Side-chain changes in a nanobody designed against a DUF2911 domain-containing protein

The target is a DUF2911 domain-containing protein from Gemmatimonadota.

Target sequence: MRLPSVVSVLALAATATTLHAQGPMRVAPSGRATTEVELTFVDSAARAAAQPAKIRIDYGQPHLRGRRLGTDSLVPYDKVWRTGANAPTTLTTDVDLVIGGANVPKGSYILQTIPGRTGWKLMIQRNGAQSQAAPSTAFDPAIDVARVDLRQMTLPLAVESLTFWLIPTLQPAGQTGAPRGELRLAWGTIGLATDWSVR

Starting nanobody, numbered sequentially rather than by an antibody scheme: QVQLQESGGGLVQPGGSLRLSCAASGLTISGYDASWYRQAPGKERELVATTFKINGGTQYADSVKGRFTISRDNAKNTVSLQMNSLKPEDTAVYYCNLDNIFSSSGDDYWGQGTQVTVSS

Predicted starting complex, target first:
């Protein structure tokens, strides 16, 4: 006859009094923000067999707090700007994309910009140690996947906090064609846009 | 531990001048954008002036432009606000702020404030 293999009495979960933080809250000074688009298959069997594909941008969100863009001080012209705060701005896509006319295979990328008085460029870079450490305006094919022009507009109301959008363009029911839309970002009165589509 | 200590506030007659100072400890101000904010009774806190760590550029609220000058002294680790031609509407608690909006770890830093009263 063998002894019982386990003592049946596990420690009773004591009623734990968790210390809850209380008091007024504020918006984090440079918290994280995200935008995401879900893509699904037209065919119902394919849709049932797979999770939706996603396109996602994750970024740090700085705030103006009375400061102004376009003065070469807060965001200097003609230098690489990380386009966010803290951890890098990342684009993650489960599908091959075309962004601003450039091929962007499925995967994870770092997004940066080059602010300019006459136009801004979006930099799409391989997610790796070199892309995170190399703040250069020179195009480097080992790091840079693409550099695309951003359409610029002056917004009628200032956007207080850096914001990205992935805005799908809906097609009428029964229509064919790859999913598409706009990639937008705004801060202050500066609005910037380019196009995305599934390849 | 990061601390910001403002000084130089007080009571002054209209047309007078004051110089506010913000001494920082526990960090090096050259890594931050530095600002002065103010809050009058019954009003929201508003930006008065900023000096940016990049290129040393400055911005001012329209209501103080030409009268106030923000400066920093990296060697003394201080930020100052020279306030000239003071008006009764400049009466407020003035706060020093240090912020690195591109690489902060989620917090910025504030002083406790110094009272400025402009009254005849």
């Amino acid at each position: 006859m063998r002894l019982p293999s386990v003592v049946s009495v596990l420690a009773l979960a004591a009623t734990a009094t968790t210390l809850h933080a209380q008091g007024p809250m504020r918006v984090a000074p440079s918290g994280r923000a995200t935008t995401e688009v879900e893509l699904t298959f037209v065919d119902s069997a394919a849709r049932a067999a797979a999770q939706p594909a996603k396109i996602r941008i994750d970024y740090g969100q700085p705030h103006l707090r009375g400061r102004r863009l376009g003065t070469d001080s807060l965001v200097p012209y003609d230098k690489v700007w990380r386009t966010g705060a803290n951890a890098p701005t990342t684009l993650t896509t489960d599908v091959d994309l075309v962004i601003g006319g450039a091929n962007v295979p499925k995967g994870s990328y770092i997004l940066q910009t080059i602010p300019g008085r006459t136009g801004w460029k979006l930099m799409i870079q391989r997610n790796g140690a070199q892309s995170q450490a190399a703040p250069s305006t020179a195009f480097d094919p080992a790091i840079d996947v693409a550099r695309v022009d951003l359409r610029q507009m002056t917004l009628p109301l200032a956007v207080e906090s850096l914001t990205f959008w992935l805005i799908p363009t809906l097609q009428p029911a029964g229509q064919t064609g790859a999913p598409r839309g706009e990639l937008r970002l705004a801060w202050g009165t500066i609005g910037l846009a380019t196009d995305w589509s599934v390849r | 531990q990061v601390q910001l200590q403002e000084s130089g506030g007080g009571l002054v007659q209209p047309g007078g001048s004051l110089r506010l100072s913000c001494a920082a400890s526990g960090l090096t101000i050259s890594g931050y954008d530095a600002s002065w904010y103010r809050q009058a009774p019954g009003k929201e806190r508003e930006l008065v002036a900023t000096t940016f760590k990049i290129n040393g550029g400055t911005q001012y609220a329209d209501s103080v432009k030409g009268r106030f000058t923000i400066s920093r002294d990296n060697a003394k680790n201080t930020v100052s606000l020279q306030m000239n031609s003071l008006k009764p509407e400049d009466t407020a608690v003035y706060y020093c702020n240090l912020d690195n909006i591109f690489s902060s770890s989620g917090d910025d830093y504030w002083g406790q404030g110094t009272q400025v009263t402009v009254s005849s």

All structures and effects on binding described here come from computation, not from experiment.

Trial 1. Changing Thr50 to Val in the binder's CDR2 gives a predicted gain over the starting design. Threonine only grazes target Arg67, whereas valine packs against it, and binder Tyr37 gains a hydrogen bond to target Arg65. Valine keeps the branched shape of threonine but has a methyl in place of the hydroxyl, which probably suits the nonpolar stem of the arginine. This variant becomes the current lead.

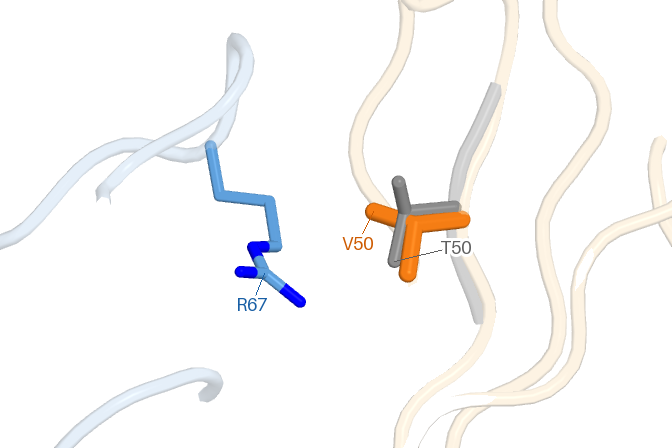
Thr50 to Val beside target Arg67, with the old side chain in gray, the new one in orange and the target in blue. Only one of the repeated predictions is pictured each time, with dashes for its possible hydrogen bonds; the text counts only contacts that most of the models share.

Trial 2. With Val50 to Ser in CDR2 and Phe102 to Tyr in CDR3, the nanobody is predicted to bind worse than the current lead. Serine gives up most of the contact with target Arg67. Phe102 lies against target Pro62, Leu74, Trp81, Arg82 and Trp187 and shares a backbone hydrogen bond with Asn86. Of these contacts, tyrosine keeps only the packing on Trp81, though it hydrogen-bonds to the Leu74 backbone. Both changes bring a hydroxyl into nonpolar contacts, so either could be responsible, and neither is kept.

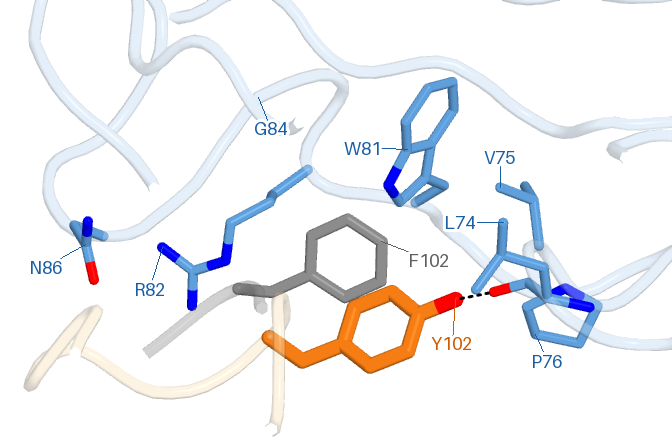
Phe102 to Tyr among target residues including Leu74, Trp81, Arg82 and Asn86.

Trial 3. Ile101 to Met and Ser103 to Met, both in CDR3, are together expected to reduce affinity. Met101 preserves the isoleucine's backbone hydrogen bond to target Ser30 and its contacts with Pro62 and Trp187, and also reaches Arg67. Met103 loses the serine's backbone hydrogen bond with target Asn86 and only skims that residue and Arg82. The contacts point toward position 103, although the pairing leaves this uncertain. The current lead stands.

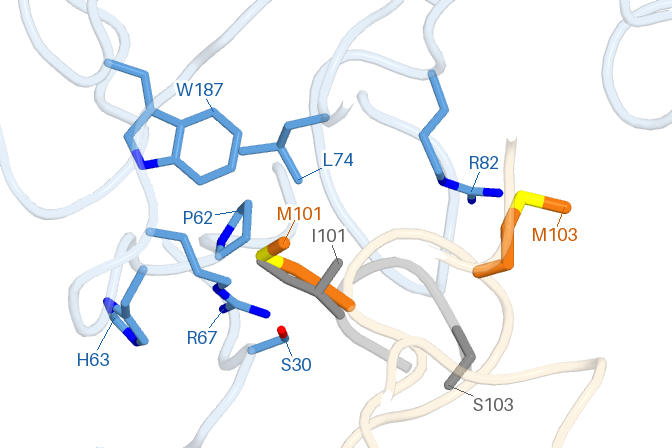
Ile101 to Met and Ser103 to Met, with target residues including Ser30, Pro62, Arg67, Arg82 and Trp187.

Trial 4. The CDR2 changes Phe52 to Ile and Ile54 to Phe produce a large predicted loss. The Phe52 ring spans target Arg67, Ser73 and Leu74, but isoleucine reaches only Leu74. At position 54, phenylalanine firms up a marginal contact with target Pro76, while binder Phe102 loses its contact with target Pro62. A ring at 54 apparently cannot stand in for the broad coverage of one at 52. Both changes are discarded.

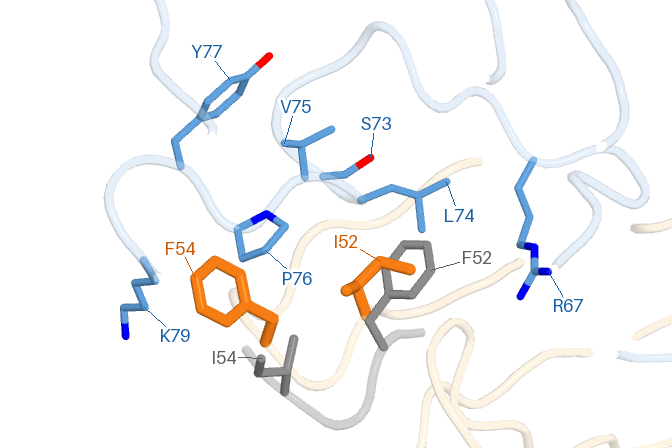
Phe52 to Ile and Ile54 to Phe, with target residues including Arg67, Ser73, Leu74 and Pro76.

Trial 5. For Asp99 to Leu alone, in CDR3, the predicted effect is strongly negative. Aspartate forms salt bridges with target Arg65 and Arg67, whereas leucine, similar in shape but uncharged, makes only glancing contact with Arg67. Nearby, binder Ile101 loses its hydrogen bond to target Ser30, and binder Phe102 loses its contacts with target Pro62 and Asn86. The carboxylate seems both to balance the arginines' charge and to hold the following stretch of loop in place. The current lead retains Asp99.

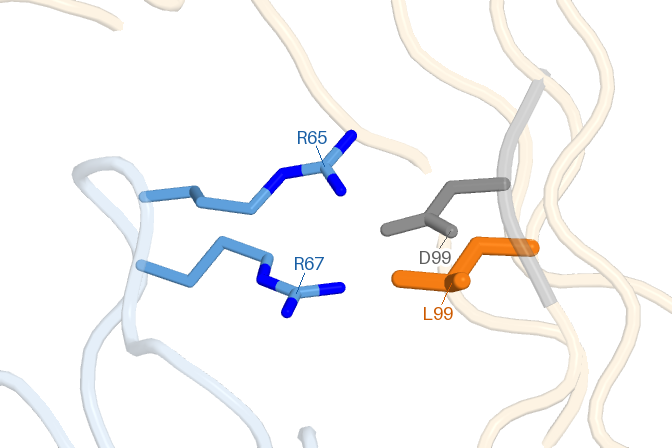
Asp99 to Leu beside target Arg65 and Arg67.

Trial 6. A variant carrying Asn97 to Pro and Gly106 to Ser in CDR3 is predicted to bind much worse. Asn97 hydrogen-bonds to target Arg65, while proline makes no lasting contact. Position 106 exchanges faint contacts with target Pro29, Ser30 and Asn86 for a faint one with Arg65. That arginine also loses its bonds to binder Tyr37 and Asp108 and pairs with binder Asp107, as Tyr37 turns to target Arg67. Adding a proline and removing a glycine both restrict the backbone, so either may reshape the loop. The variant is set aside.

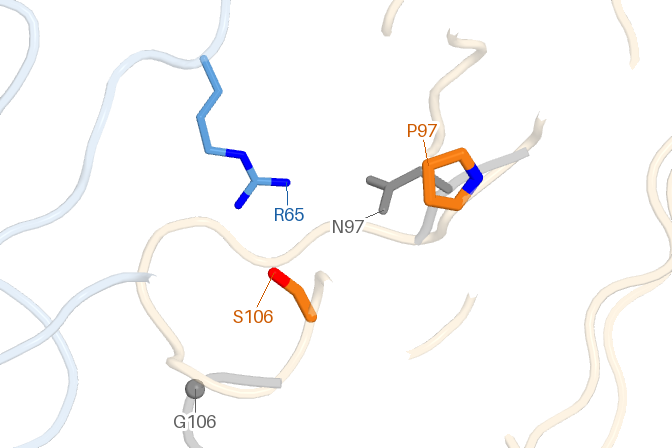
Asn97 to Pro and Gly106 to Ser near target Arg65, with the old binder laid onto the new pose.

Trial 7. Asn55 to Phe in CDR2, combined with Ile101 to Phe in CDR3, is expected to reduce affinity sharply. Asn55 hydrogen-bonds to the backbone of target Asp72, which a phenyl ring cannot do, and Phe55 finds no stable partner. Phe101 still meets target Pro62 and Trp187 and adds Ala85, but its backbone hydrogen bond moves from Ser30 to Trp81, and binder Phe102 parts from target Pro62. The lost polar bond, crowding in CDR3 or both may be the cause. The current lead is unchanged.

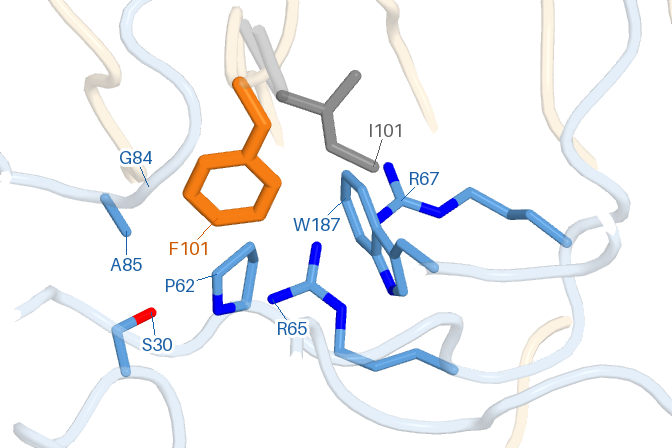
Ile101 to Phe among target residues including Ser30, Pro62, Ala85 and Trp187, with the old binder laid onto the new pose.

Trial 8. Phe52 to Met in CDR2 and Asp99 to Ser in CDR3 give a predicted loss. Methionine covers the same target residues as the ring: Arg67, Ser73 and Leu74. Serine, however, forfeits the salt bridges to target Arg65 and Arg67, and hydrogen bonds from binder Tyr37 and Asn97 to Arg65 disappear. New salt bridges, from binder Asp33 to target Arg67 and from binder Asp62 to target Arg68, may partly compensate. Given trial 5, the missing charge at 99 is the likelier cause, though methionine may contribute. Neither change is adopted.

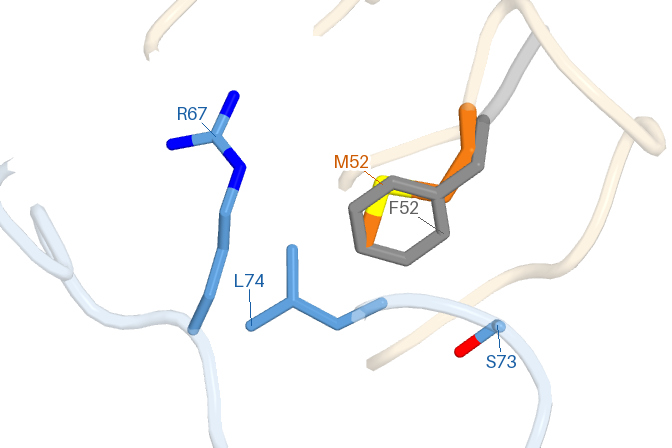
Phe52 to Met beside target Arg67, Ser73 and Leu74.

Trial 9. With Gly57 to Ile in CDR2 and Ile101 to Pro in CDR3, the predicted effect is negative and large. In the current lead, Gly57 lightly contacts target Ser73, and Ile101 rests on target Pro62 and Trp187 while its backbone bonds to Ser30. The variant cannot be placed reliably on the target, so its contacts offer no explanation. In general terms, proline lacks a backbone NH and isoleucine needs far more room than glycine, and either could disturb a loop. Both changes are dropped.

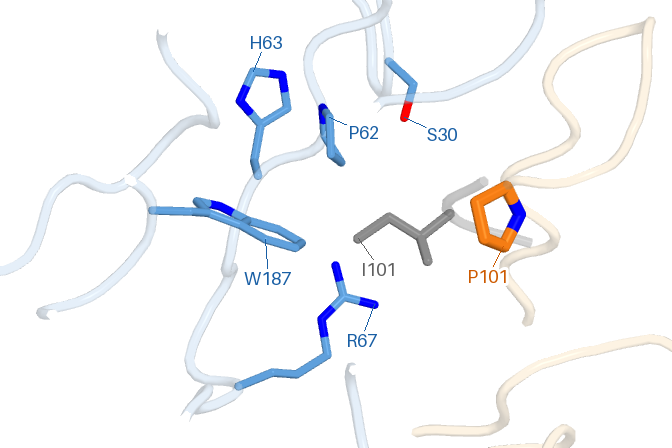
Ile101 to Pro near target residues including Ser30, Pro62 and Trp187, with the variant laid onto the earlier design's pose.

Trial 10. Asp99 to Glu and Ser103 to Asp, both in CDR3, are expected to enhance affinity. The longer glutamate maintains the salt bridges to target Arg65 and Arg67, and Asp103 trades a backbone hydrogen bond with target Asn86 for a salt bridge to Arg82. Hydrogen bonds from binder Tyr37 and Asn97 to target Arg65 are lost. Engaging another arginine plausibly outweighs that cost, but the share of each change is unknown. Both are carried forward, alongside Val50, in the current lead.

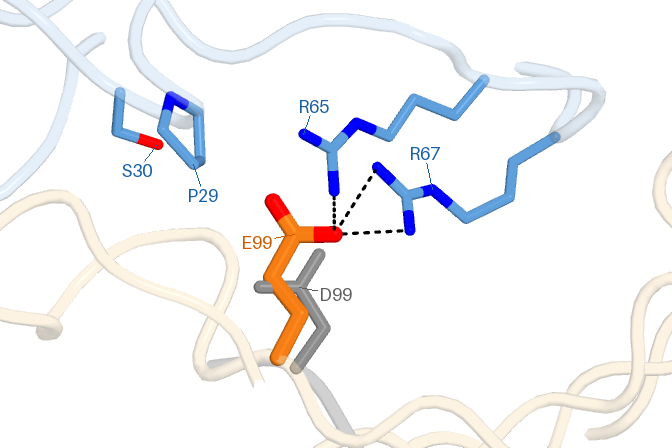
Asp99 to Glu with target Pro29, Ser30, Arg65 and Arg67.

Trial 11. For Ile54 to Leu in CDR2 with Ser105 to Lys in CDR3, the predicted effect is positive. Leucine sits against target Pro76 as isoleucine does, and lysine keeps the serine's backbone hydrogen bond to target Asn86, so the direct contacts do not explain the result. Binder Asn55 does gain a hydrogen bond and close contact with target Ser73, which suggests that CDR2 settles more snugly. The variant with both changes becomes the current lead.

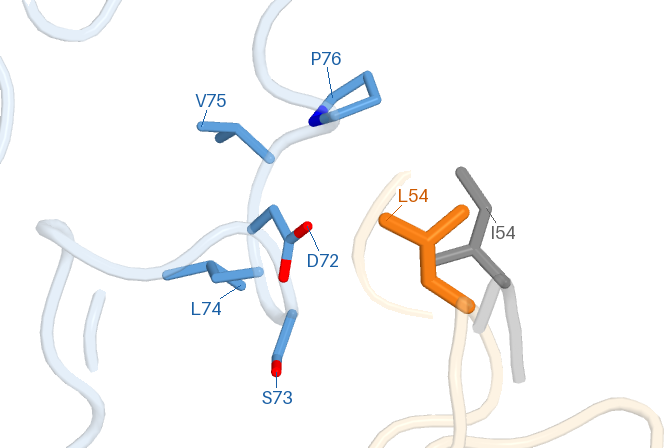
Ile54 to Leu beside the target stretch from Asp72 to Pro76.

Trial 12. Changing Phe52 to Asp and Asn55 to Ala in CDR2 leads to a large predicted loss. Aspartate hydrogen-bonds to the backbone of target Leu74 but gives up the ring's packing across Arg67, Ser73 and Leu74. Alanine cannot reproduce the asparagine's hydrogen bonds to target Asp72 and Ser73. Gains elsewhere, including a salt bridge from binder Asp33 to target Arg67, do not make up the difference. Both changes probably loosen the hold on the same target loop, and neither is kept.

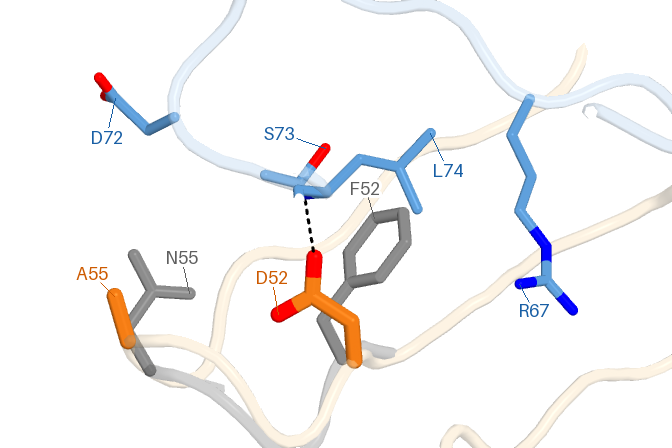
Phe52 to Asp and Asn55 to Ala with target Arg67, Asp72, Ser73 and Leu74.

Trial 13. Ile101 to Val in CDR3 leaves predicted binding about the same. The shorter side chain no longer reaches target Arg67, but the backbone hydrogen bond to Ser30 persists. The extra carbon of isoleucine therefore appears to contribute little here. With no clear advantage to valine, the current lead keeps Ile101.

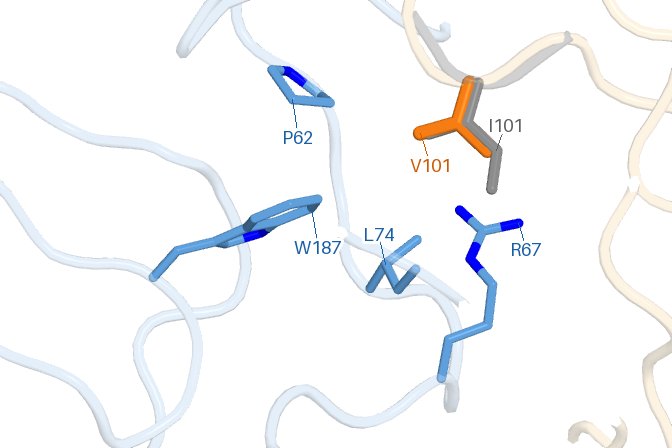
Ile101 to Val with target Pro62, Arg67, Leu74 and Trp187.

Trial 14. After Asn55 to Ser in CDR2 and Asp108 to Tyr in CDR3, the nanobody is predicted to bind far worse. Serine hydrogen-bonds to the backbone of target Ser73 but loses the link to Asp72. Tyrosine lies against target Pro29 and Arg65 without replacing the aspartate's salt bridges to Arg26 and Arg65. Binder Val50 and Tyr60 also lose their contacts with target Arg67 and Arg68, respectively. Removing an acid from this basic patch is a plausible cause, though it cannot be separated from the change at 55. The current lead stays.

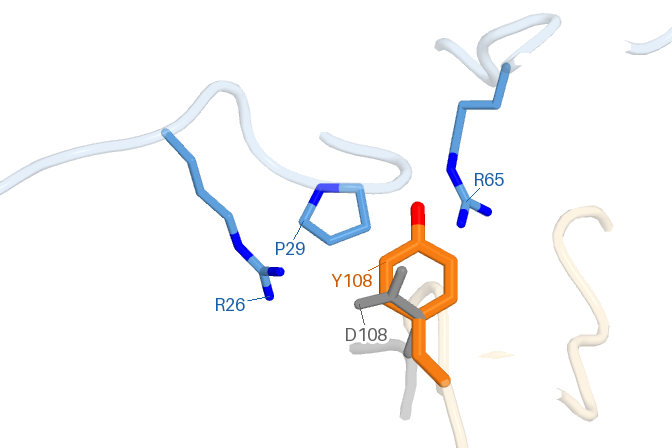
Asp108 to Tyr with target Arg26, Pro29 and Arg65.

Trial 15. Phe102 to Leu, alone in CDR3, is expected to reduce affinity. Like phenylalanine, leucine contacts target Pro62, Leu74, Trp81 and Trp187 and shares a backbone hydrogen bond with Asn86. Farther along the loop, however, binder Lys105 loses its bond to target Asn86, and binder Asp107 its salt bridge to target Arg26. The larger, flat ring may fill this tryptophan-lined site more completely and so steady the loop. Phe102 is retained.

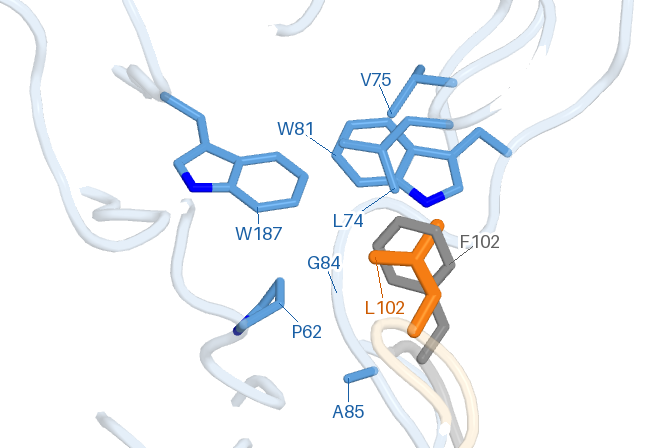
Phe102 to Leu among target residues including Pro62, Leu74, Trp81 and Trp187.

The best design overall is that of trial 11, which carries Thr50 to Val, Ile54 to Leu, Asp99 to Glu, Ser103 to Asp and Ser105 to Lys. It is predicted to bind far better than the starting nanobody, and its interface is modelled with confidence.

Final sequence: QVQLQESGGGLVQPGGSLRLSCAASGLTISGYDASWYRQAPGKERELVAVTFKLNGGTQYADSVKGRFTISRDNAKNTVSLQMNSLKPEDTAVYYCNLENIFDSKGDDYWGQGTQVTVSS

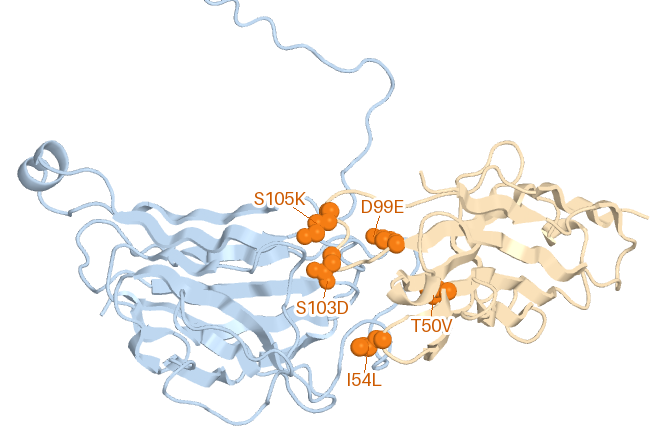
The final complex, with the target in pale blue, the binder in pale orange and the side chains that differ from the start as orange spheres.

On this arginine-rich site, built mostly from loops, the predictions favor an acidic CDR3 around a hydrophobic anchor. Binder Glu99 pairs with target Arg65 and Arg67, Asp103 with target Arg82, Asp107 with target Arg26, and Asp108 with target Arg26 and Arg65. The case for a negative charge is clearest at 99, where its removal is tested alone. The anchor is binder Phe102, whose plain aromatic ring is preferred to leucine and probably to tyrosine. Beside it, either isoleucine or valine serves at 101, and the loop's backbone bonds to target Ser30 and Asn86.

In CDR2, the predictions favor a small nonpolar side chain at 50 against target Arg67. Less certainly, because the evidence comes from paired changes, they favor a broad hydrophobic side chain at 52, leucine at 54 against target Pro76, and asparagine at 55 to bond with target Asp72 and Ser73. They disfavor variants that remove the acids at binder positions 99 or 108, put polar groups at 50, 52 or 102, or introduce proline at 97 or 101.